# Mutating a nanobody against a PemK/MazF family toxin

The target was a type II toxin-antitoxin system PemK/MazF family toxin from the Rhizobium/Agrobacterium group.

Target sequence: MAITFSPKRGAILMCDFDMSFVEPEMRKKRQVAVISIASNNHRHGAMPGTCTIIPFSTVEPKTIDPDDIFFPLGSYWSLTVPCWARCKLITTVSHARLDLVLRNGKRHPSEFLRSEHMDEIAKGINYSLGF

Starting nanobody, numbered sequentially along the chain: QVQLVESGGGLVQTGGSLRLSCAASGRINDSWWMGWFRQAPGKEREFVSSIKLKDDSTFYANSVKGRFTISRDNAKNTVYLQMNSLKAEDTAVYYCAAVDMSDRSQFPSDAPVYWGQGTQVTVSS

Modelled complex:
């Protein structure tokens, strides 16, 4: 069930990519990190807004570049397995695609990325975009 | 079901060495990762090292690179952590972990992580 609140920067959420995609866009449900600032994350009254996210993937990159940020096994409750934040797949999505990550089958308040990981992601985004 | 049993912990002087072992019972194959985590009193559990069983690729926390080596013995379903040049900040309970990384990528948080009971490592000056 989609979130009914404005997501905060650093939140780890579940994103449904299966709706209205054209290959080779990302598919399936995956954890994402919200990276947009609060002014860009607002809802429009009762209607969903948007936010900008970085997806996590369990697929090891063929080459590991500065925009592939590794998260080892057990880094967060929301990221239980080894995975990579794929900064080159930065995208803006509707809140309607977002839900809380389940813990033991139950919704819990969002975990938030630690500042160290947010810093690495910021560097990865700059690399991906050529800044 | 997989059970993990750690051994090899103990008391050691600064600069010394220890070798931890993690014996896995049950079915573990190439789709699995195994690794080591540690938790000092009052701190959150932190990653130490992991190994991908398919190709023996290894990963290390920056704090242990060059001092710790993860390896395994295919014949015994056992993973080792060789810890050299030990420092006081390495004092912690060390946990073995294992996870099946087969085609469960749609919901990575749903993959079960198996944990051992932990083995104490104490580094004294």
């Amino acid at each position: 069930m989609a979130i009914t609140f404005s997501p905060k920067r650093g939140a780890i959420l579940m994103c449904d990519f299966d709706m209205s995609f054209v290959e080779p866009e990302m598919r399936k449900k995956r954890q994402v990190a919200v990276i947009s600032i609060a002014s860009n994350n607002h809802r429009h009254g009762a209607m969903p807004g948007t936010c900008t996210i970085i997806p996590f993937s369990t697929v090891e990159p063929k080459t590991i570049d500065p925009d592939d940020i590794f998260f080892p096994l057990g880094s967060y409750w929301s990221l239980t397995v080894p995975c990579w934040a794929r900064c080159k797949l930065i995208t803006t999505v509707s809140h309607a695609r977002l839900d809380l990550v389940l813990r033991n089958g139950k919704r819990h308040p969002s975990e938030f990325l630690r500042s160290e990981h947010m810093d690495e992601i910021a560097k990865g985004i700059n690399y991906s975009l050529g800044f | 079901q997989v059970q993990l049993v750690e051994s090899g912990g103990g008391l050691v002087q600064t600069g010394g060495s220890l070798r931890l072992s993690c014996a896995a019972s049950g079915r573990i194959n190439d789709s699995w990762w195994m690794g080591w985590f540690r938790q000092a009193p009052g701190k959150e559990r932190e990653f130490v090292s992991s190994i991908k069983l398919k190709d023996d690729s290894t990963f290390y926390a920056n704090s242990v690179k060059g001092r710790f080596t993860i390896s395994r013995d295919n014949a015994k379903n056992t993973v080792y952590l060789q810890m050299n040049s030990l420092k006081a900040e390495d004092t912690a309970v060390y946990y073995c972990a294992a996870v099946d990384m087969s085609d469960r990528s749609q919901f990575p948080s749903d993959a079960p992580v198996y944990w051992g009971q932990g083995t104490q490592v104490t580094v004294s000056s």

All structures and binding outcomes here were computed, and none was measured in an experiment.

## Candidate 1

The CDR3 mutations p.Ser105Tyr, p.Ser109Leu and p.Val113Thr gave a nanobody predicted to bind worse than the starting design. Two small polar side chains became bulky and a valine became polar. Neither design could be placed reliably on the target, so contacts could not explain the difference.

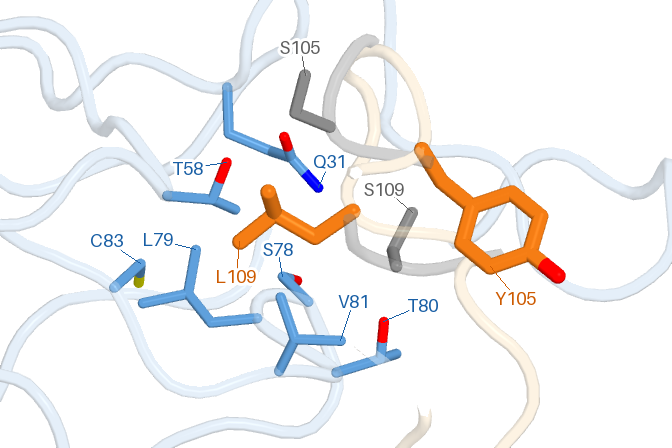
Binder mutations p.Ser109Leu and p.Ser105Tyr with target Gln31, Thr58, Leu79 and Val81, showing old side chains in gray, new ones in orange and target residues in blue. In every panel, a dashed line is a polar contact in that particular model; the text goes by what most predictions agree on, which may be fewer bonds.

## Candidate 2

With p.Trp33Leu in CDR1 and p.Met101Tyr and p.Ser109Tyr in CDR3, predicted binding was worse than at the start. Removing an aromatic ring from one loop and adding rings to another left the binding mode unresolved.

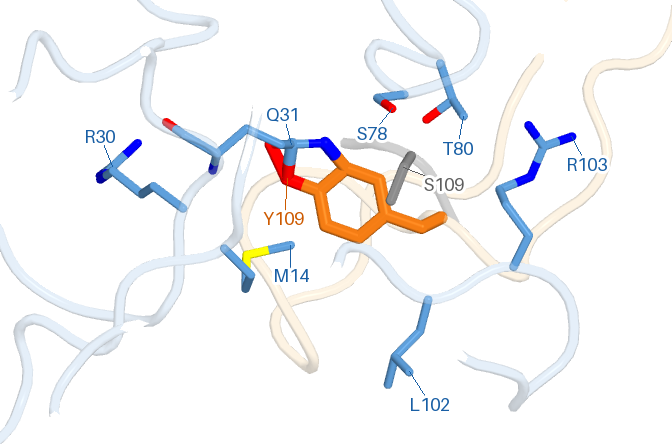
Binder mutation p.Ser109Tyr with target Met14, Arg30, Gln31 and Arg103.

## Candidate 3

This candidate combined p.Lys52Gln in CDR2 with p.Val99Ser and p.Asp110Ser in CDR3, and it was predicted to bind worse than the start. Neutral polar groups replaced two charges and a hydrophobic side chain, but there was no dependable interface to interpret.

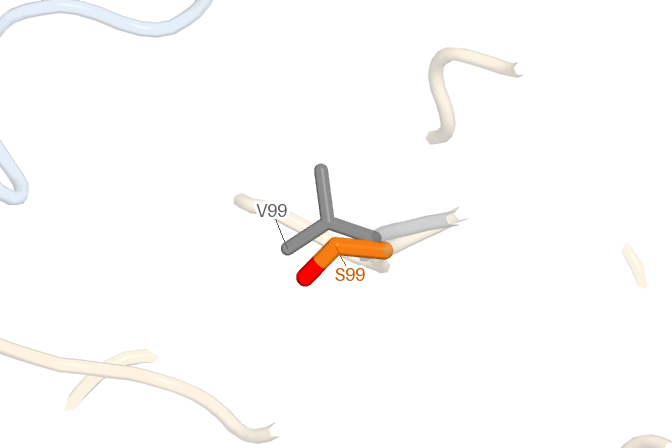
Binder mutation p.Val99Ser, with the old binder overlaid on the new pose and no target residue close enough to draw.

## Candidate 4

Introducing p.Phe59Gly in CDR2 with p.Ser105Leu and p.Phe107Val in CDR3 made predicted binding worse. Both phenylalanine rings were gone, though the placement was too uncertain to say whether that mattered. The starting design remained the current lead.

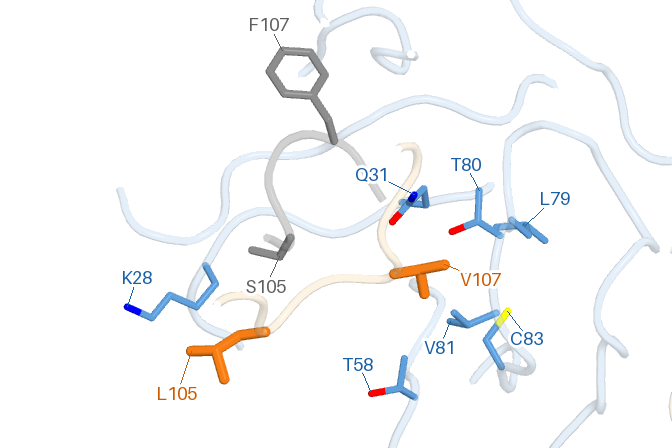
Binder mutations p.Phe107Val and p.Ser105Leu with target Lys28, Gln31, Thr58 and Val81, the old binder overlaid on the new pose.

## Candidate 5

Carrying p.Pro108Ile and p.Ala111Val in CDR3, the nanobody was predicted to bind far better, and it became the current lead.

A well-defined complex now appeared. Binder Ile108 nestled among target Gln31, Thr58, Leu79, Val81 and Cys83, while binder Val111 rested against target Thr58 and Val81. Branched hydrocarbon side chains suit such a partly hydrophobic patch, and removing proline may also have freed the loop backbone to fit it. Neither mutation was tested alone, so the credit belonged to the pair.

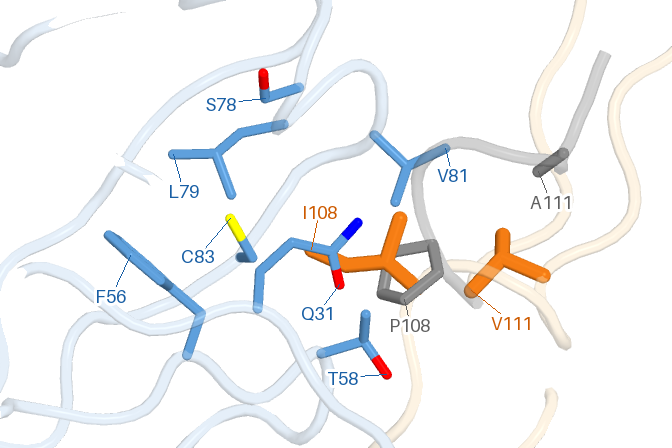
Binder mutations p.Pro108Ile and p.Ala111Val with target Gln31, Thr58, Leu79, Val81 and Cys83.

## Candidate 6

Together, p.Ser50Asp in CDR2 and p.Ile108Glu in CDR3 left predicted binding far worse than the current lead's.

Binder Ser50 had touched target Leu73 and hydrogen-bonded to its backbone, and binder Ile108 had occupied the patch around target Leu79 and Val81. With carboxylates at both positions, the model no longer settled on a placement. Burying charge without a counter-charge was a plausible cost at either site.

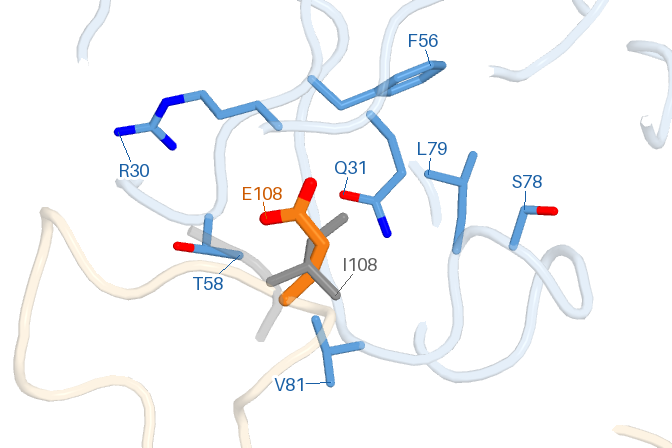
Binder mutation p.Ile108Glu with target Gln31, Phe56, Thr58, Leu79 and Val81.

## Candidate 7

The design with p.Met34Thr in CDR1 and p.Gln106Lys and p.Ile108Thr in CDR3 was predicted to bind far worse.

Binder Gln106 had hydrogen-bonded to target Arg30, paired backbones with target Thr58 and leaned on target Val59. Lys106 made no lasting contact, perhaps because the arginine repelled it, and binder Thr34 lost methionine's faint touch on target Leu73. The nanobody shifted, bringing its smaller, more polar Thr108 against target Met14 and separating its Ser105 and Val111 from target Thr58.

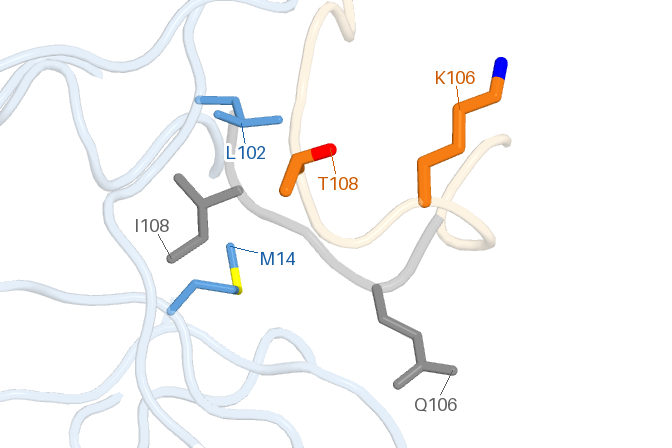
Binder mutations p.Ile108Thr and p.Gln106Lys with target Met14 and Leu102, the old binder overlaid on the new pose.

## Candidate 8

Three CDR3 mutations, p.Met101Asp, p.Arg104Ser and p.Ile108Val, produced much worse predicted binding.

The complex became too uncertain to read. Binder Met101 had lain against target Thr58 and Pro82, whereas binder Arg104 had only grazed target Val59. Aspartate probably replaced methionine's nonpolar surface poorly, and valine may have underfilled the space isoleucine had occupied, but these effects could not be separated.

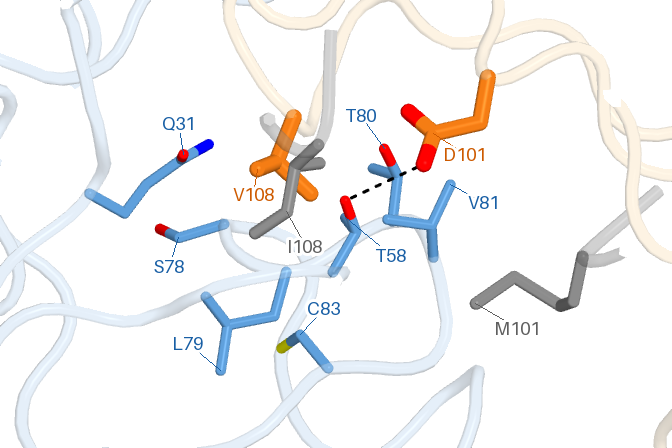
Binder mutations p.Ile108Val and p.Met101Asp with target Gln31, Thr58, Leu79, Val81 and Cys83.

## Candidate 9

After p.Leu53Trp in CDR2 and p.Phe107Ser in CDR3, predicted binding was essentially unchanged, and the current lead was kept.

Binder position 53 had no persistent contact with either side chain. Binder Phe107 had covered target Arg27, Lys28 and Arg30, while Ser107 hydrogen-bonded to the backbone of target Lys29. That bond may have offset the loss of the ring and of the contacts from binder Val99 to target Leu73 and binder Ser105 to target Thr58. An aromatic residue at 107 appeared dispensable.

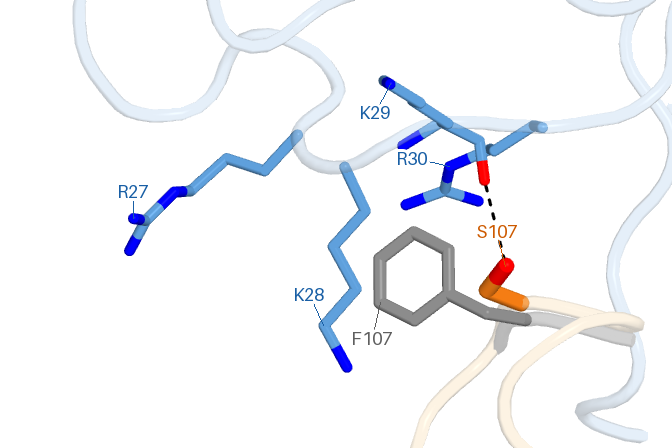
Binder mutation p.Phe107Ser with target Arg27, Lys28, Lys29 and Arg30.

## Candidate 10

Combining p.Met34Ala in CDR1 with p.Gln106Phe and p.Phe107Gln in CDR3 gave a design predicted to bind far worse.

Binder Phe106 lay against target Lys28, Arg30 and Val59 and kept a backbone hydrogen bond to target Thr58, but lost glutamine's bond to the arginine. Binder Gln107 left the basic stretch and only brushed target Thr58 and Val81. Binder Ala34, like methionine, just reached target Leu73.

Elsewhere, binder Met101 and Ile108 gained contact with target Val81 and Phe56, respectively, while binder Val99 and Val111 lost target Val81 and Thr58. The new packing apparently did not repay the losses.

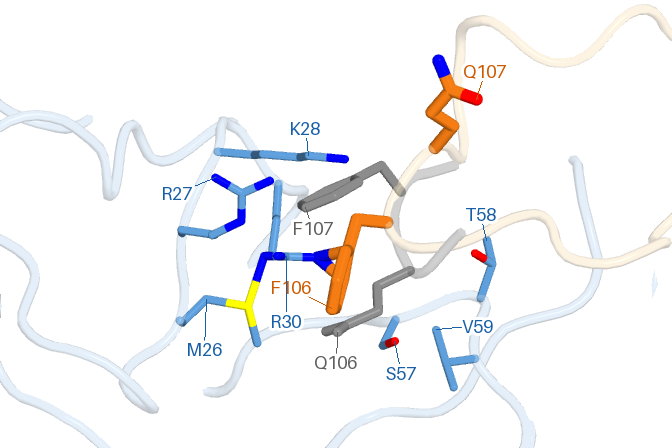
Binder mutations p.Gln106Phe and p.Phe107Gln with target Arg27, Lys28, Arg30, Thr58 and Val59.

## Candidate 11

Mutations p.Trp33Val in CDR1 and p.Met101Thr and p.Val113Glu in CDR3 sharply worsened predicted binding.

Binder Trp33 had spanned target Phe70, Pro72, Leu73 and Pro82, and binder Met101 had met target Thr58 and Pro82. Shorter side chains likely could not cover this largely nonpolar surface. Glutamate also put a charge where binder Val113 had skimmed target Val81. No trustworthy complex remained to show which change mattered most.

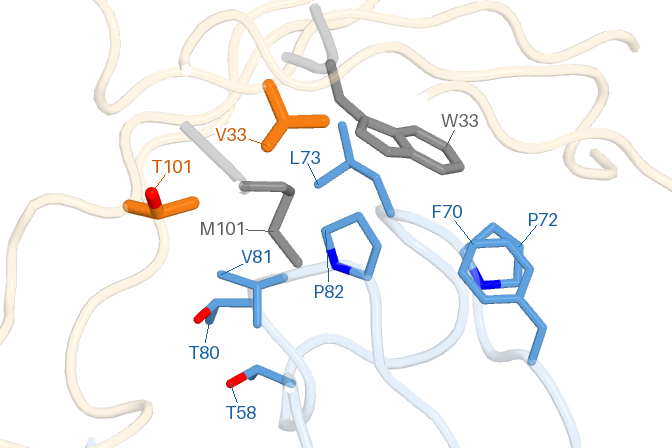
Binder mutations p.Trp33Val and p.Met101Thr with target Thr58, Phe70, Pro72, Leu73 and Pro82.

## Candidate 12

With p.Gln106Asp, p.Phe107Ile and p.Asp110Glu in CDR3, the design was predicted to bind better. It became the current lead, retaining Ile108 and Val111.

Binder Asp106 turned the hydrogen bond with target Arg30 into a salt bridge, while preserving the backbone pairing with target Thr58 and the contact with target Val59. Binder Asp110 had scarcely reached target Lys28, but the longer Glu110 formed a salt bridge with it. Binder Ile107 stayed against target Lys28 and Arg30, giving up Arg27. Better charge matching to this basic stretch was the likely benefit, although no mutation was isolated.

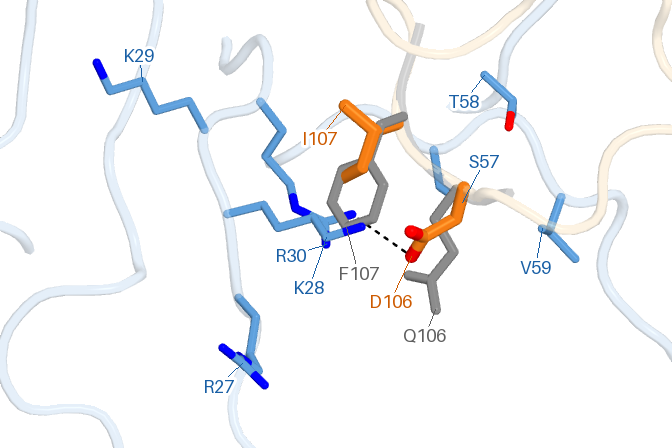
Binder mutations p.Gln106Asp and p.Phe107Ile with target Arg27, Lys28, Arg30, Thr58 and Val59.

## Candidate 13

Adding p.Lys52Arg in CDR2 and p.Asp103Gly and p.Ser105Thr in CDR3 led to better predicted binding, and all three were carried into the current lead.

Binder Lys52 had made no consistent contact, whereas Arg52 formed a salt bridge with target Glu60, as the unchanged binder Lys54 now did too. Binder Thr105 kept serine's backbone hydrogen bond to target Thr58, and binder position 103 had no stable partner before or after. Binder Glu44 gained a hydrogen bond to target Asn104, and binder Ile107 gained a backbone one to target Thr58. Arginine's reach may have helped, as may a subtle reshaping of CDR3.

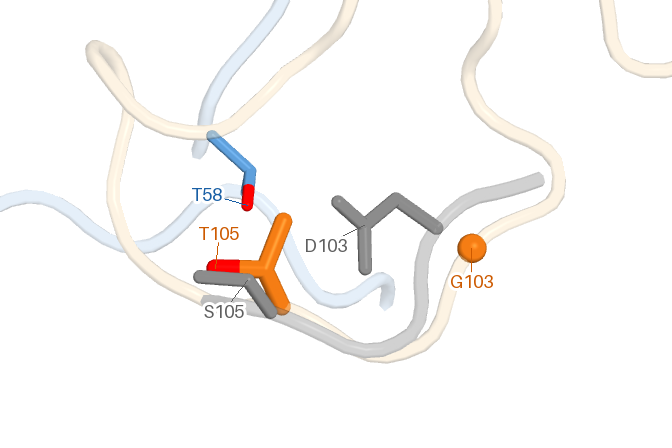
Binder mutations p.Ser105Thr and p.Asp103Gly with target Thr58.

## Candidate 14

The candidate bearing p.Trp33Leu in CDR1 and p.Thr105Leu in CDR3 was predicted to bind far worse than the current lead.

Its position on the target became uncertain. Although hydrophobic, leucine lacks the broad ring that binder Trp33 had spread over target Phe70, Pro72, Leu73 and Pro82. Replacing binder Thr105 may also have disturbed its backbone bond to target Thr58. Every candidate lacking Trp33 had fared worse, though always with other mutations present.

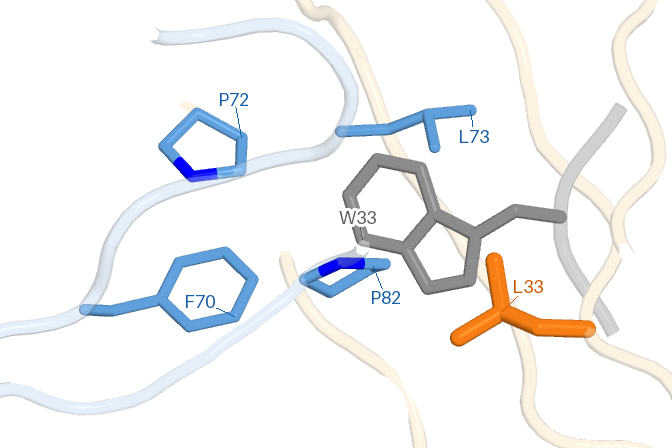
Binder mutation p.Trp33Leu with target Phe70, Pro72, Leu73 and Pro82.

## Candidate 15

When p.Lys54Phe in CDR2 joined p.Val99Ala and p.Asp106Ser in CDR3, predicted binding became far worse.

The mutations removed the charges behind the salt bridges from binder Lys54 to target Glu60 and binder Asp106 to target Arg30. They also trimmed binder Val99, which had sat against target Leu73 and Val81. Any of these losses could have explained why no reliable binding mode emerged.

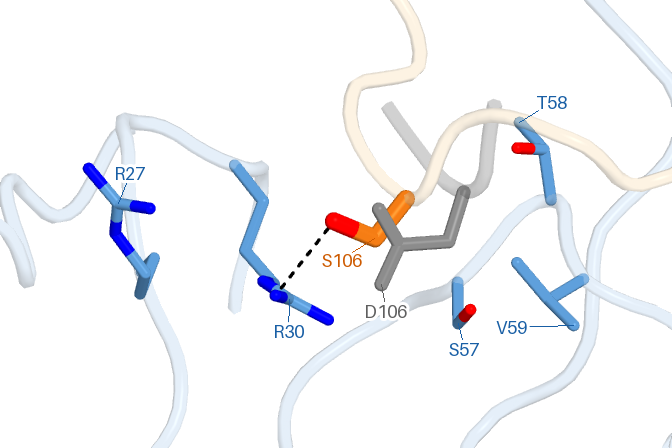
Binder mutation p.Asp106Ser with target Arg27, Arg30, Thr58 and Val59.

## Candidate 16

The combination of p.Asn29Ser in CDR1, p.Lys54Arg in CDR2 and p.Glu110Asp in CDR3 was predicted to bind far worse.

Binder Arg54 preserved the salt bridge to target Glu60, and binder position 29 had no regular contact in either form. The shorter binder Asp110 lost the bridge to target Lys28. The nanobody also moved, parting its Glu44 from target Asn104 and its Val99 from target Leu73 and Val81. Reduced reach at 110 probably contributed, but candidate 5 had tolerated aspartate there, so that contact did not fully explain so large a drop.

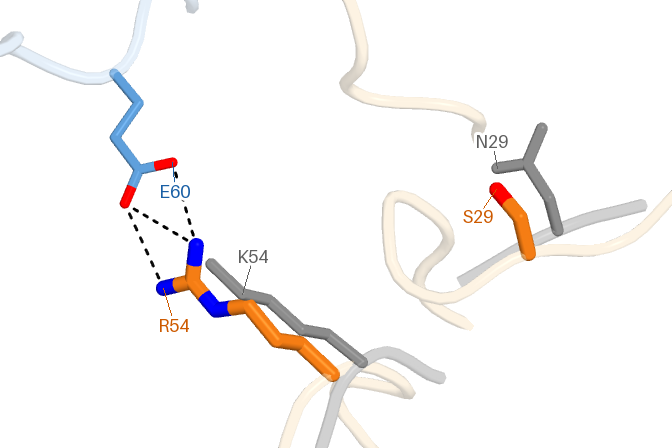
Binder mutations p.Lys54Arg and p.Asn29Ser with target Glu60.

## What the predictions favored

Candidate 13 was the best design overall and was predicted to bind far better than the start. It carried p.Lys52Arg, p.Asp103Gly, p.Ser105Thr, p.Gln106Asp, p.Phe107Ile, p.Pro108Ile, p.Asp110Glu and p.Ala111Val.

Final sequence: QVQLVESGGGLVQTGGSLRLSCAASGRINDSWWMGWFRQAPGKEREFVSSIRLKDDSTFYANSVKGRFTISRDNAKNTVYLQMNSLKAEDTAVYYCAAVDMSGRTDIISEVPVYWGQGTQVTVSS

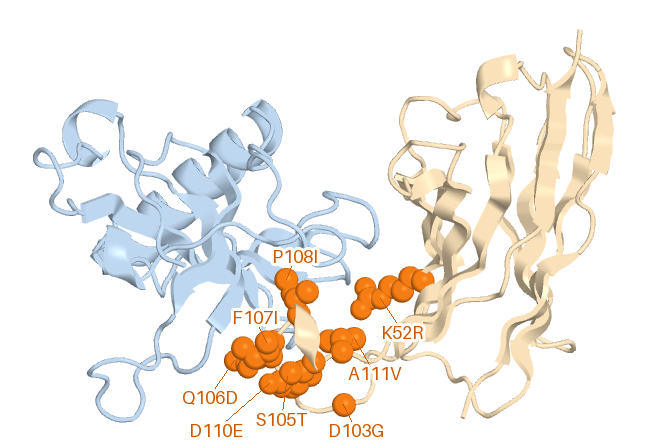
The whole final complex, with the target in pale blue, the binder in pale orange and side chains that differ from the start as orange spheres.

The predictions favored a hydrophobic center. Binder Ile108 and Val111 supplied branched side chains around target Thr58 and Val81, and binder Trp33 laid a broad aromatic surface over target Phe70, Pro72, Leu73 and Pro82. Binder Phe47, Phe59, Val99 and Met101 extended this nonpolar contact.

Around that center, they favored complementary charges with enough reach: binder Asp106 for target Arg30, binder Glu110 for target Lys28, and binder Arg52 and Lys54 for target Glu60. Backbone hydrogen bonds tied binder residues 105 to 107 to target Thr58, with isoleucine at 107 also lying along target Lys28 and Arg30. The small, neutral binder Ser50 bonded to the target Leu73 backbone, and binder framework residues Glu44 and Arg45 engaged target Asn104 and Arg103.

The predictions disfavored combinations that shrank binder Trp33, Val99, Met101 or Ile108, put acids at binder positions 50, 101 or 108, placed lysine or phenylalanine at 106, or removed established salt bridges. Because mutations always came in groups, each single-position preference remained an inference.